# Fitting a nanobody to a helical face of a DUF1104 protein

The surface our binder covers is built from helices, with a hydrophobic stretch flanked by charged side chains. It belongs to a DUF1104 domain-containing protein from Sulfurimonas, and the binder is a nanobody of 120 residues.

The target sequence: MKKITFAIIMTFTFTGSIYANECLESLNKYNEYSDLSKDATDNKIKLKHESASMDYLKKVSIYCDHLKEEEREDIEQVLEDYKKK

The starting nanobody: QVQLQESGGGLVQAGGSLRLSCAASGSISGIPFMGWYRQAPGKQRELVAHSSSDGITNYADSVKGRFTISRDNAKNTVYLQMNSLKPEDTAVYYCNALRFAGPLKVDDYWGQGTQVTVSS

Predicted starting complex, target first:
């Protein structure tokens, strides 16, 4: 599984709504904490990261559900381009 | 579409045990998070326990060592075993699931709730 750092993804800028920015940030943080949880060797740290990833996944549900079609296409393209690197 | 149906609530004496069940209408394998929340009268809904698709479990401090969450993917069911129940565990318990419905779409499903009442 490829690790995603939130700093790299956060350098992308959207001209969209507050929902588009929050959707991308929440998705970046979900991926970051999910990866940190899987890589952690200390069970207490692993549990902390997994709980954070769950909280951000709930935020993805809230913010990304409000995206306009153009915003959704833009964010999906950013994520796809990141994976190809 | 996932529908969640809770069962197993009821009235129990302090020190007793209950097992809550949450049956899902669709496959729960691959659902990132399933878990239990509770809401006591006059309080905010709080996380009790959750289980990730990777098998990681997490518990609120107030229930650690007394409650155990488990998944049975073959039965599409999540359980909450509650032991050593205390009056402060009295609440409505809700099953919750988060599921990807697309690359940027996450559905947040909730059950109807089941009442747990612990008498002293």
């Amino acid at each position: 599984m490829k690790k995603i750092t939130f700093a790299i993804i956060m350098t992308f800028t959207f001209t969209g709504s507050i929902y588009a920015n929050e959707c991308l940030e929440s998705l970046n943080k979900y991926n970051e904490y999910s990866d940190l949880s899987k890589d952690a060797t200390d069970n207490k740290i692993k549990l902390k990261h997994e709980s954070a990833s769950m909280d951000y996944l709930k935020k993805v549900s809230i913010y990304c559900d409000h995206l306009k079609e153009e915003e959704r296409e833009d964010i999906e393209q950013v994520l796809e381009d990141y994976k190809k690197k | 579409q996932v529908q969640l149906q809770e069962s197993g609530g009821g009235l129990v004496q302090a020190g007793g045990s209950l097992r809550l069940s949450c049956a899902a209408s669709g496959s729960i394998s691959g659902i990132p998070f399933m878990g239990w929340y509770r809401q006591a009268p006059g309080k905010q809904r709080e996380l009790v326990a959750h289980s990730s698709s990777d098998g990681i479990t997490n518990y609120a401090d107030s229930v650690k060592g007394r409650f155990t969450i488990s998944r049975d993917n073959a039965k599409n069911t999540v359980y909450l075993q509650m032991n050593s129940l205390k009056p402060e565990d009295t609440a409505v318990y809700y099953c919750n699931a988060l599921r990807f419905a697309g690359p940027l779409k996450v559905d947040d499903y909730w059950g109807q709730g089941t009442q747990v009442t612990v008498s002293s």

Numbering runs sequentially along each chain, not by an antibody scheme. Target Met54 and Leu57 lie in the middle of the covered face, with Glu50 and Lys58 close by, and Arg72, Ile75 and Glu76 to one side. The nanobody reaches these through its three binding loops, CDR1, CDR2 and CDR3.

Every structure and outcome here is a computer's prediction, not a laboratory measurement. All swaps are in the binder, and each mutant is made from and compared with the baseline, the best design so far.

## 1. F33P

Binder Phe33, in CDR1, packs against target Glu50, Ser53, Met54 and Leu57. Is predicted binding up, down or flat after F33P?

Result: Down. The mutant has no reliable placement on the target. Proline probably cannot fill the space of the aromatic ring, and it also restricts the backbone. We keep the starting design.

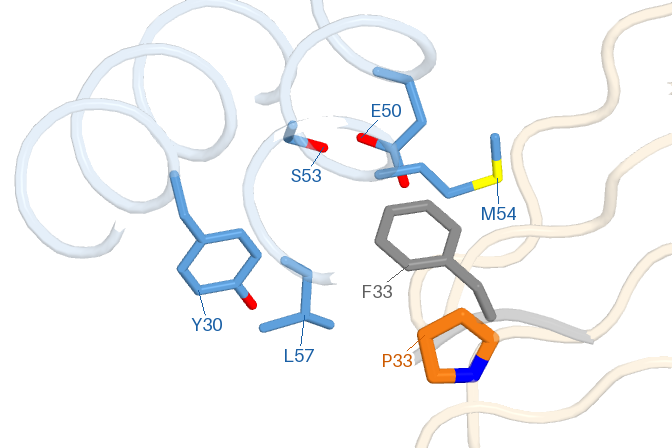
F33P laid onto the baseline's pose near target Glu50, Met54 and Leu57, with the old side chain gray, the new one orange and target residues blue. Throughout, dashed lines are the polar contacts of just the one model drawn; only those that persist from model to model count as bonds in the text.

## 2. F33L and L104R

This mutant changes Phe33 along with CDR3's Leu104, which rests on target Arg72, Ile75 and Glu76. Can we order F33L with L104R without expecting to lose binding?

Result: No, predicted binding drops sharply. No convincing complex emerges. Leucine lacks the ring's flat face, and arginine would bring positive charge near target Arg72, but either swap could be responsible.

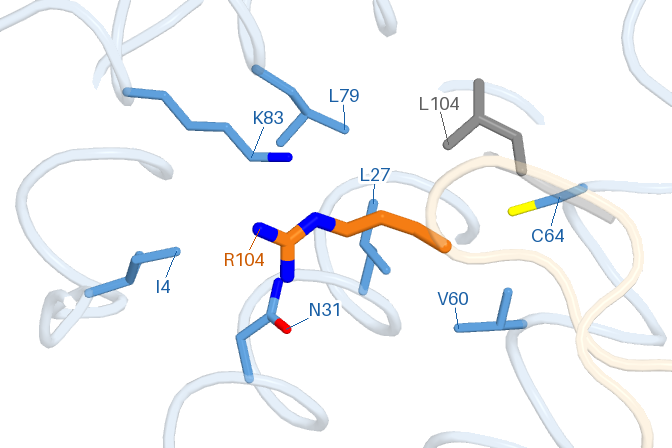
L104R laid onto the baseline's pose, with target Leu27, Val60 and Leu79.

## 3. F33D and D108S

Phe33 covers target Met54 and Leu57, while Asp108 in CDR3 forms a salt bridge with target Lys58. Is predicted binding better after F33D and D108S, or not?

Result: Not better; it is worse. The binder's position becomes uncertain. One swap puts a charge against hydrophobic surface and the other removes a charge pair, so both are plausible causes.

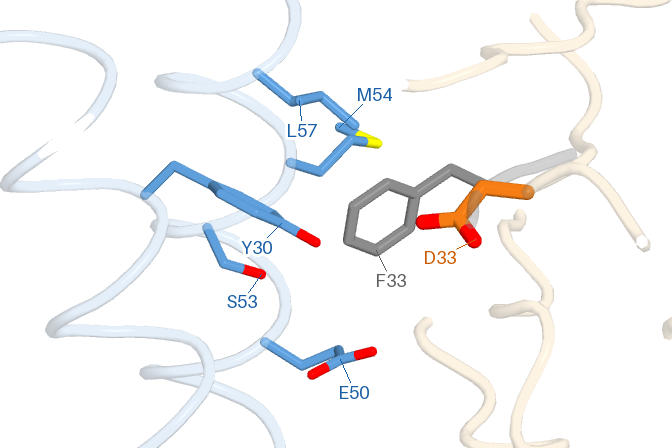
F33D laid onto the baseline's pose, with target Glu50, Met54 and Leu57.

## 4. F33W and S52W

Binder Phe33 packs on target Glu50 and its neighbors, and Ser52 in CDR2 hydrogen-bonds to that same glutamate. Does predicted binding rise with F33W and S52W?

Result: No, it falls. The modelled complex cannot be trusted. Two bulky rings may crowd this spot, and the serine hydroxyl is gone, though we cannot separate these effects.

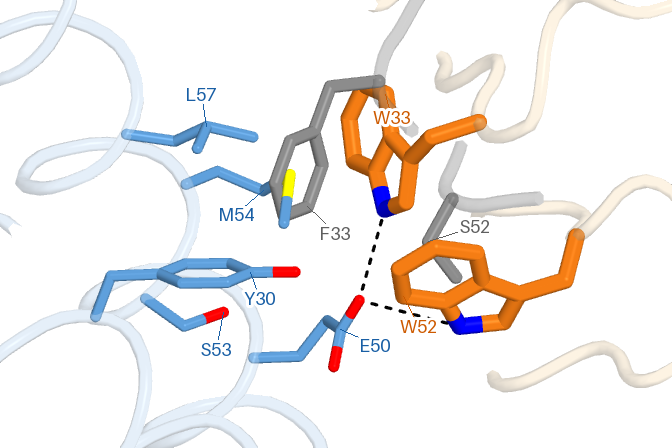
F33W and S52W, with target Glu50, Ser53, Met54 and Leu57.

## 5. F33Y

F33Y adds just a hydroxyl to the ring lying against target Met54 and Leu57. Does it leave predicted binding intact?

Result: No, it impairs it. Even this conservative swap leaves the pose in doubt. The site may have no room for the hydroxyl, or may bury it without a partner. The starting design is still our baseline.

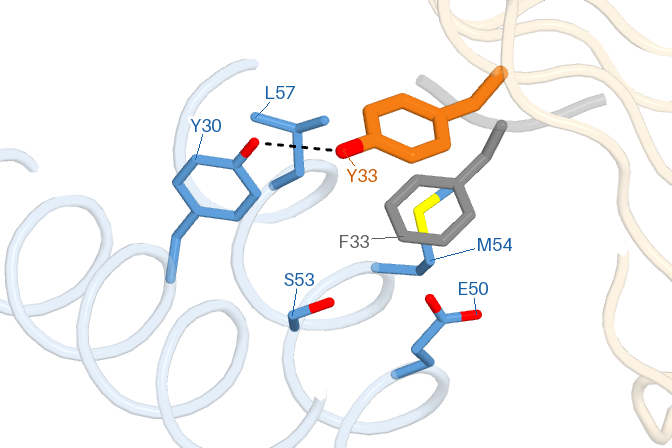
F33Y, with target Glu50, Ser53, Met54 and Leu57.

## 6. N58W

Binder Asn58, in CDR2, packs on target Leu47. Would you expect N58W to hold the target more firmly than the baseline does?

Result: Yes, more firmly, by the prediction. Tryptophan only grazes target Leu47 and Ser51, while over in CDR3, Leu104 gains a backbone hydrogen bond to target Arg72. The whole binder may sit a little differently, since the local contacts hardly explain the gain. N58W joins the baseline.

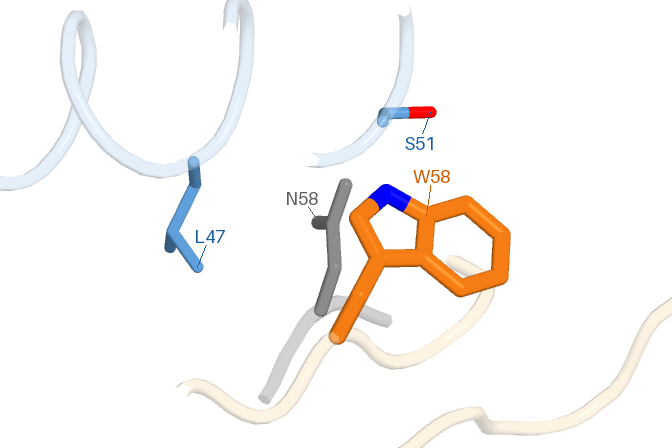
N58W, with target Leu47 and Ser51.

## 7. L104T

Besides its backbone bond to target Arg72, binder Leu104 now packs on target Arg72, Ile75, Glu76 and Leu79. Up, down or flat: where does L104T send predicted binding?

Result: Up. Threonine keeps the backbone bond, still packs on Ile75 and Glu76, and adds hydrogen bonds to Arg72 and Glu76. A small side chain offering both a methyl and a hydroxyl seems to suit this partly charged patch. The gain comes even though binder Asp54 now sits near the like-charged target Glu50. We carry L104T forward.

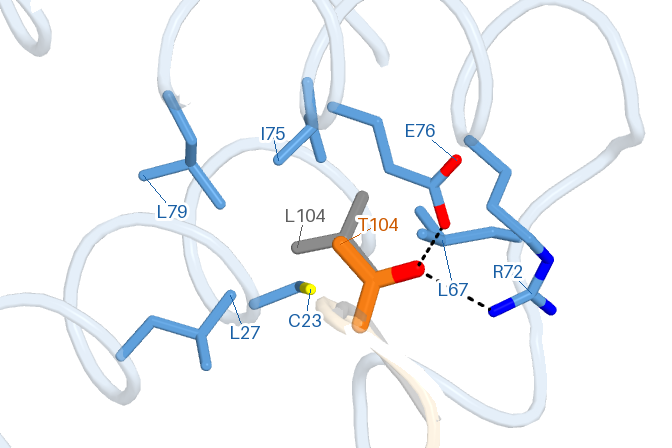
L104T, with target Arg72, Ile75, Glu76 and Leu79.

## 8. H50K and K105Y

His50, in CDR2, packs on target Met54. Lys105, in CDR3, initially paired with target Asp65 but now just brushes target Arg72. Can we order H50K with K105Y and expect binding to hold?

Result: No, predicted binding drops. The new contacts look attractive: Lys50 packs on target Ser51 and Met54, hydrogen-bonds to Ser51 and forms a salt bridge with target Asp55, while Tyr105 packs on and hydrogen-bonds to target Arg72. But binder Phe33 loses its packing on target Glu50, Ser53 and Leu57. That loss probably outweighs the additions, whichever swap causes it.

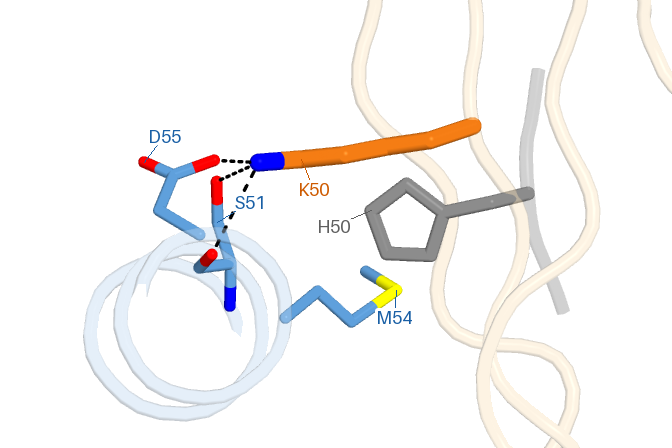
H50K, with target Ser51, Met54 and Asp55.

## 9. D108S

D108S now comes alone, at the CDR3 aspartate that pairs with target Lys58. Is predicted binding better, or not?

Result: Not at all; it is far worse. No dependable pose remains. Serine is short and neutral, and its effect in isolation suggests that the salt bridge helps anchor the loop.

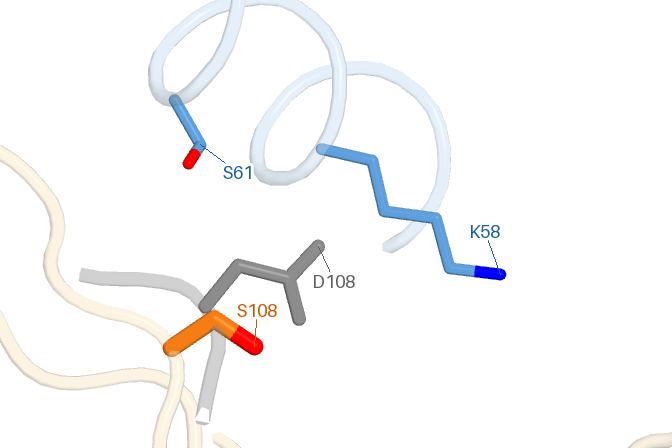
D108S, with target Lys58 and Ser61.

## 10. D108E

D108E keeps the negative charge that faces target Lys58 and lengthens the side chain by one carbon. Does predicted binding rise?

Result: No, it falls. Glutamate makes only glancing contact with Lys58, and binder Trp58 loses its packing on target Leu47. Taken with the serine, this suggests that the position needs both the charge and aspartate's particular reach. Asp108 stays.

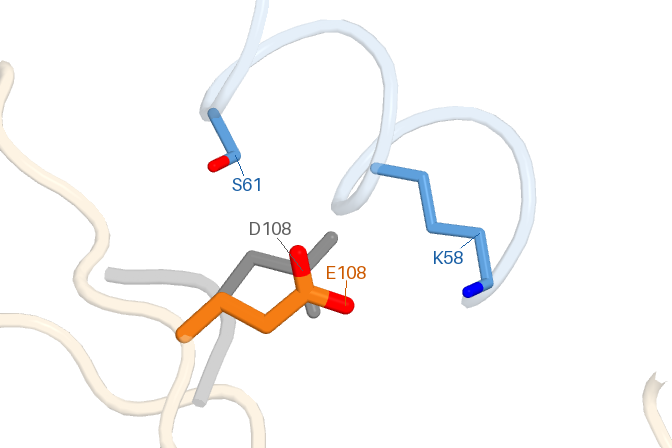
D108E, with target Lys58 and Ser61.

## 11. F100Y and V106W

In CDR3, Phe100 packs on target Tyr30 and Leu57. Val106 packs on target Leu57, Val60 and Ser61, with a backbone hydrogen bond to Ser61. Do F100Y and V106W leave predicted binding intact?

Result: No, they impair it severely. The binder finds no convincing seat. Both swaps add bulk around target Leu57, so crowding is plausible, but we cannot assign it to either one.

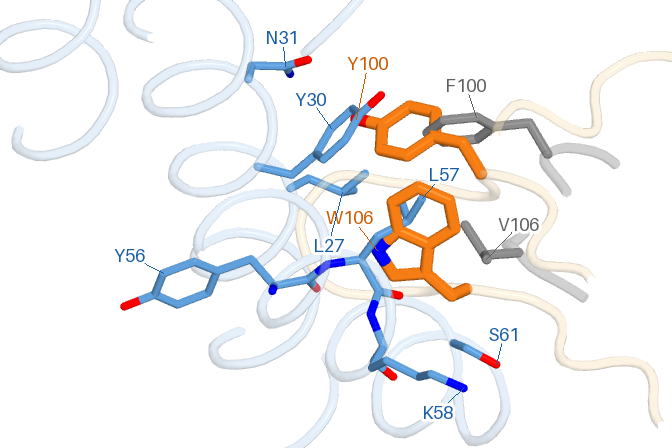
F100Y and V106W laid onto the baseline's pose, with target Tyr30, Leu57 and Ser61.

## 12. N96R

Asn96, at the base of CDR3, hydrogen-bonds to target Lys58. Would you expect a firmer hold on the target after N96R?

Result: No, the predicted hold is less firm. Arginine scarcely meets Lys58, and binder Phe33 comes away from target Glu50, Ser53 and Leu57. A long, positive side chain cannot accept lysine's hydrogen bond and may push the surfaces apart. We keep Asn96.

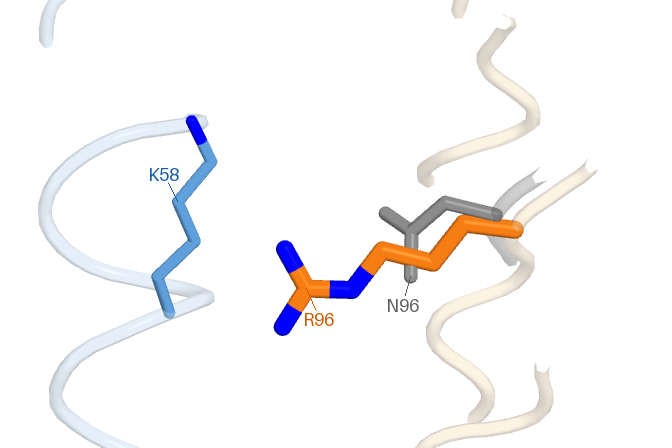
N96R, with target Lys58.

## 13. P32M and H50A

Pro32 in CDR1 packs on target Leu57, and His50 in CDR2 packs on target Met54. After P32M and H50A, is predicted binding up, down or flat?

Result: Up. Each new residue keeps its predecessor's partner, and binder Trp58 now packs on target Glu50, Ser51 and Met54. Alanine may make room for the tryptophan to settle, and methionine may adapt well to Leu57, but neither swap is tested alone. Both enter the baseline.

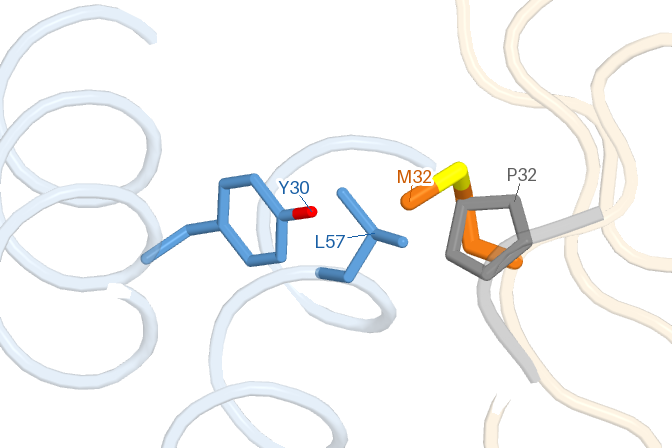
P32M, with target Tyr30 and Leu57.

## 14. I56L and L98V

Ile56 in CDR2 packs on target Lys46 and Glu50, and Leu98 in CDR3 packs on target Leu57 and Lys58. Can we order I56L with L98V and expect no loss of binding?

Result: No, predicted binding drops steeply. The pose is no longer dependable. Both positions stay hydrophobic, so shape is the likely issue: one swap moves a branch and the other shortens a side chain. Either could spoil the fit.

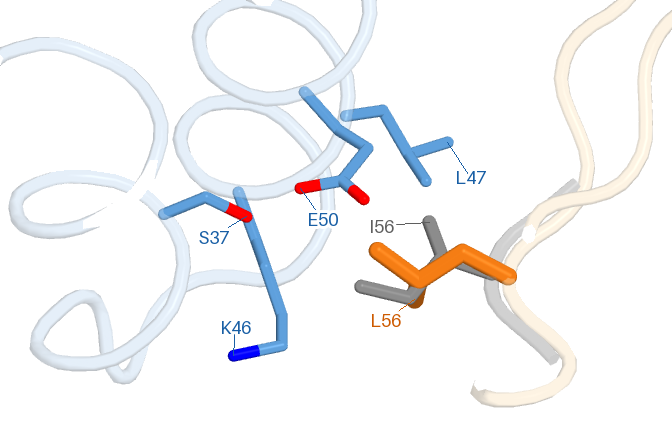
I56L laid onto the baseline's pose, with target Lys46, Leu47 and Glu50.

## 15. D54S

Asp54, in CDR2, formed a salt bridge with target Lys38 in the starting design and now lies close to the negative charge of target Glu50. Is predicted binding better after D54S, or not?

Result: Not better; it is much worse. No trustworthy complex appears. Removing a like charge ought to help, so the baseline's contacts do not explain this. The aspartate may shape its loop or still feel the pull of Lys38. It stays.

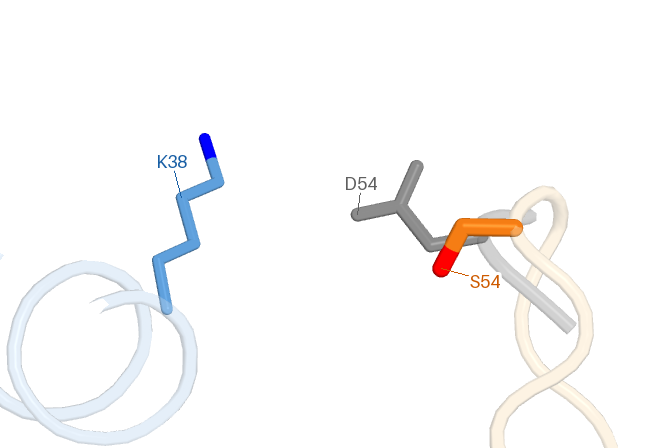
D54S laid onto the baseline's pose, with target Lys38.

## 16. F33L and D107S

Binder Phe33 still packs on target Glu50, Ser53, Met54 and Leu57, whereas Asp107 in CDR3 makes only slight contact with target Ser61. Does predicted binding rise with F33L and D107S?

Result: No, it falls a long way. The binder cannot be placed with confidence. Earlier mutants make the missing ring the natural suspect, but F33L again has a companion, and Asp107 could matter to the shape of its loop.

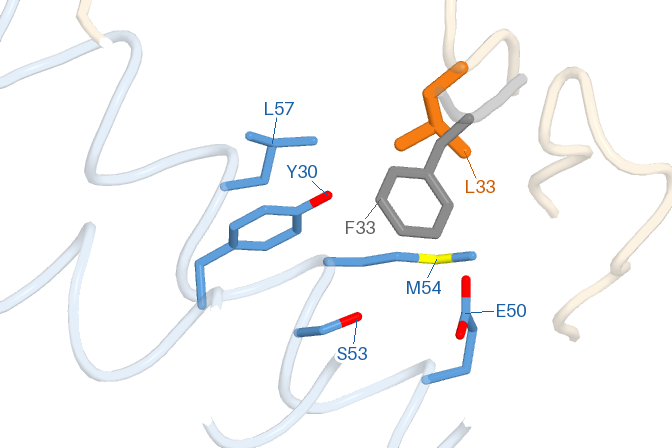
F33L, with target Glu50, Ser53, Met54 and Leu57.

## 17. F33I

F33I, on its own, puts a branched hydrophobic side chain where the ring meets target Met54 and Leu57. Does it leave predicted binding intact?

Result: No, it impairs it badly. The pose is again unreliable. Hydrophobicity alone seems insufficient here, and the site appears to need phenylalanine's size and flat shape. The baseline stands.

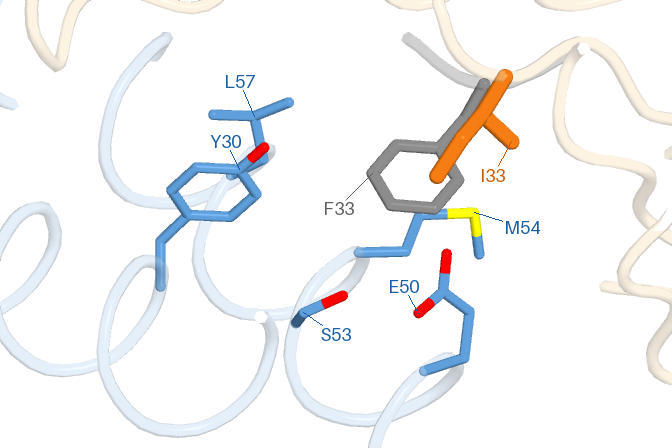
F33I laid onto the baseline's pose, with target Glu50, Ser53, Met54 and Leu57.

## The best design

The best design is mutant 13, which carries P32M, H50A, N58W and L104T. Its modelled interface is confident, and it is predicted to bind far better than the starting nanobody.

Its sequence: QVQLQESGGGLVQAGGSLRLSCAASGSISGIMFMGWYRQAPGKQRELVAASSSDGITWYADSVKGRFTISRDNAKNTVYLQMNSLKPEDTAVYYCNALRFAGPTKVDDYWGQGTQVTVSS

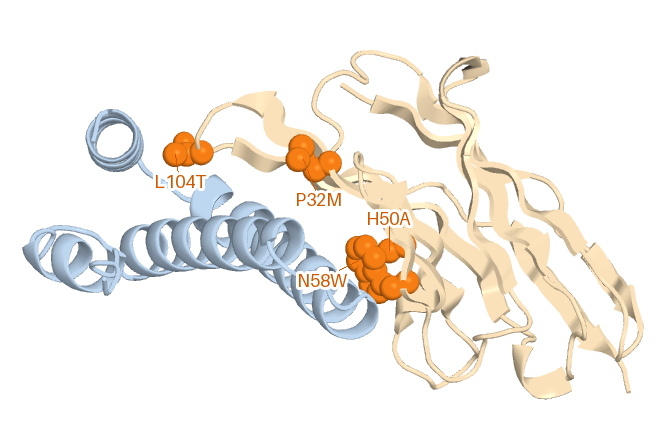
The whole final complex, with the target pale blue, the binder pale orange and the side chains that differ from the start as orange spheres.

## What does this target want from a binder?

The predictions favor closely fitted hydrophobic cover over target Met54 and Leu57. Binder Phe33 spans both, and every mutant that replaces it fares worse. Binder Met32, Leu98, Phe100 and Val106 surround Leu57, while Ala50, Trp58 and the framework's Leu47 meet Met54. A small residue at binder position 50 alongside a large aromatic at 58 appears to work well.

Around that core, the predictions favor short polar side chains. Target Lys58 takes a salt bridge from binder Asp108 and a hydrogen bond from Asn96. Target Glu50 accepts a hydrogen bond from binder Ser52, with Ile56 packed alongside, and target Arg72 and Glu76 suit the hydroxyl of binder Thr104. Binder Asp54 is worth keeping, although its role is unclear.

They weigh against a positive charge facing target Lys58, a neutral or longer residue at binder position 108, and new contacts gained at the expense of Phe33's packing. Extra bulk around target Leu57 calls for caution, and so do swaps that merely look conservative, since even one added hydroxyl or carbon can lower predicted binding.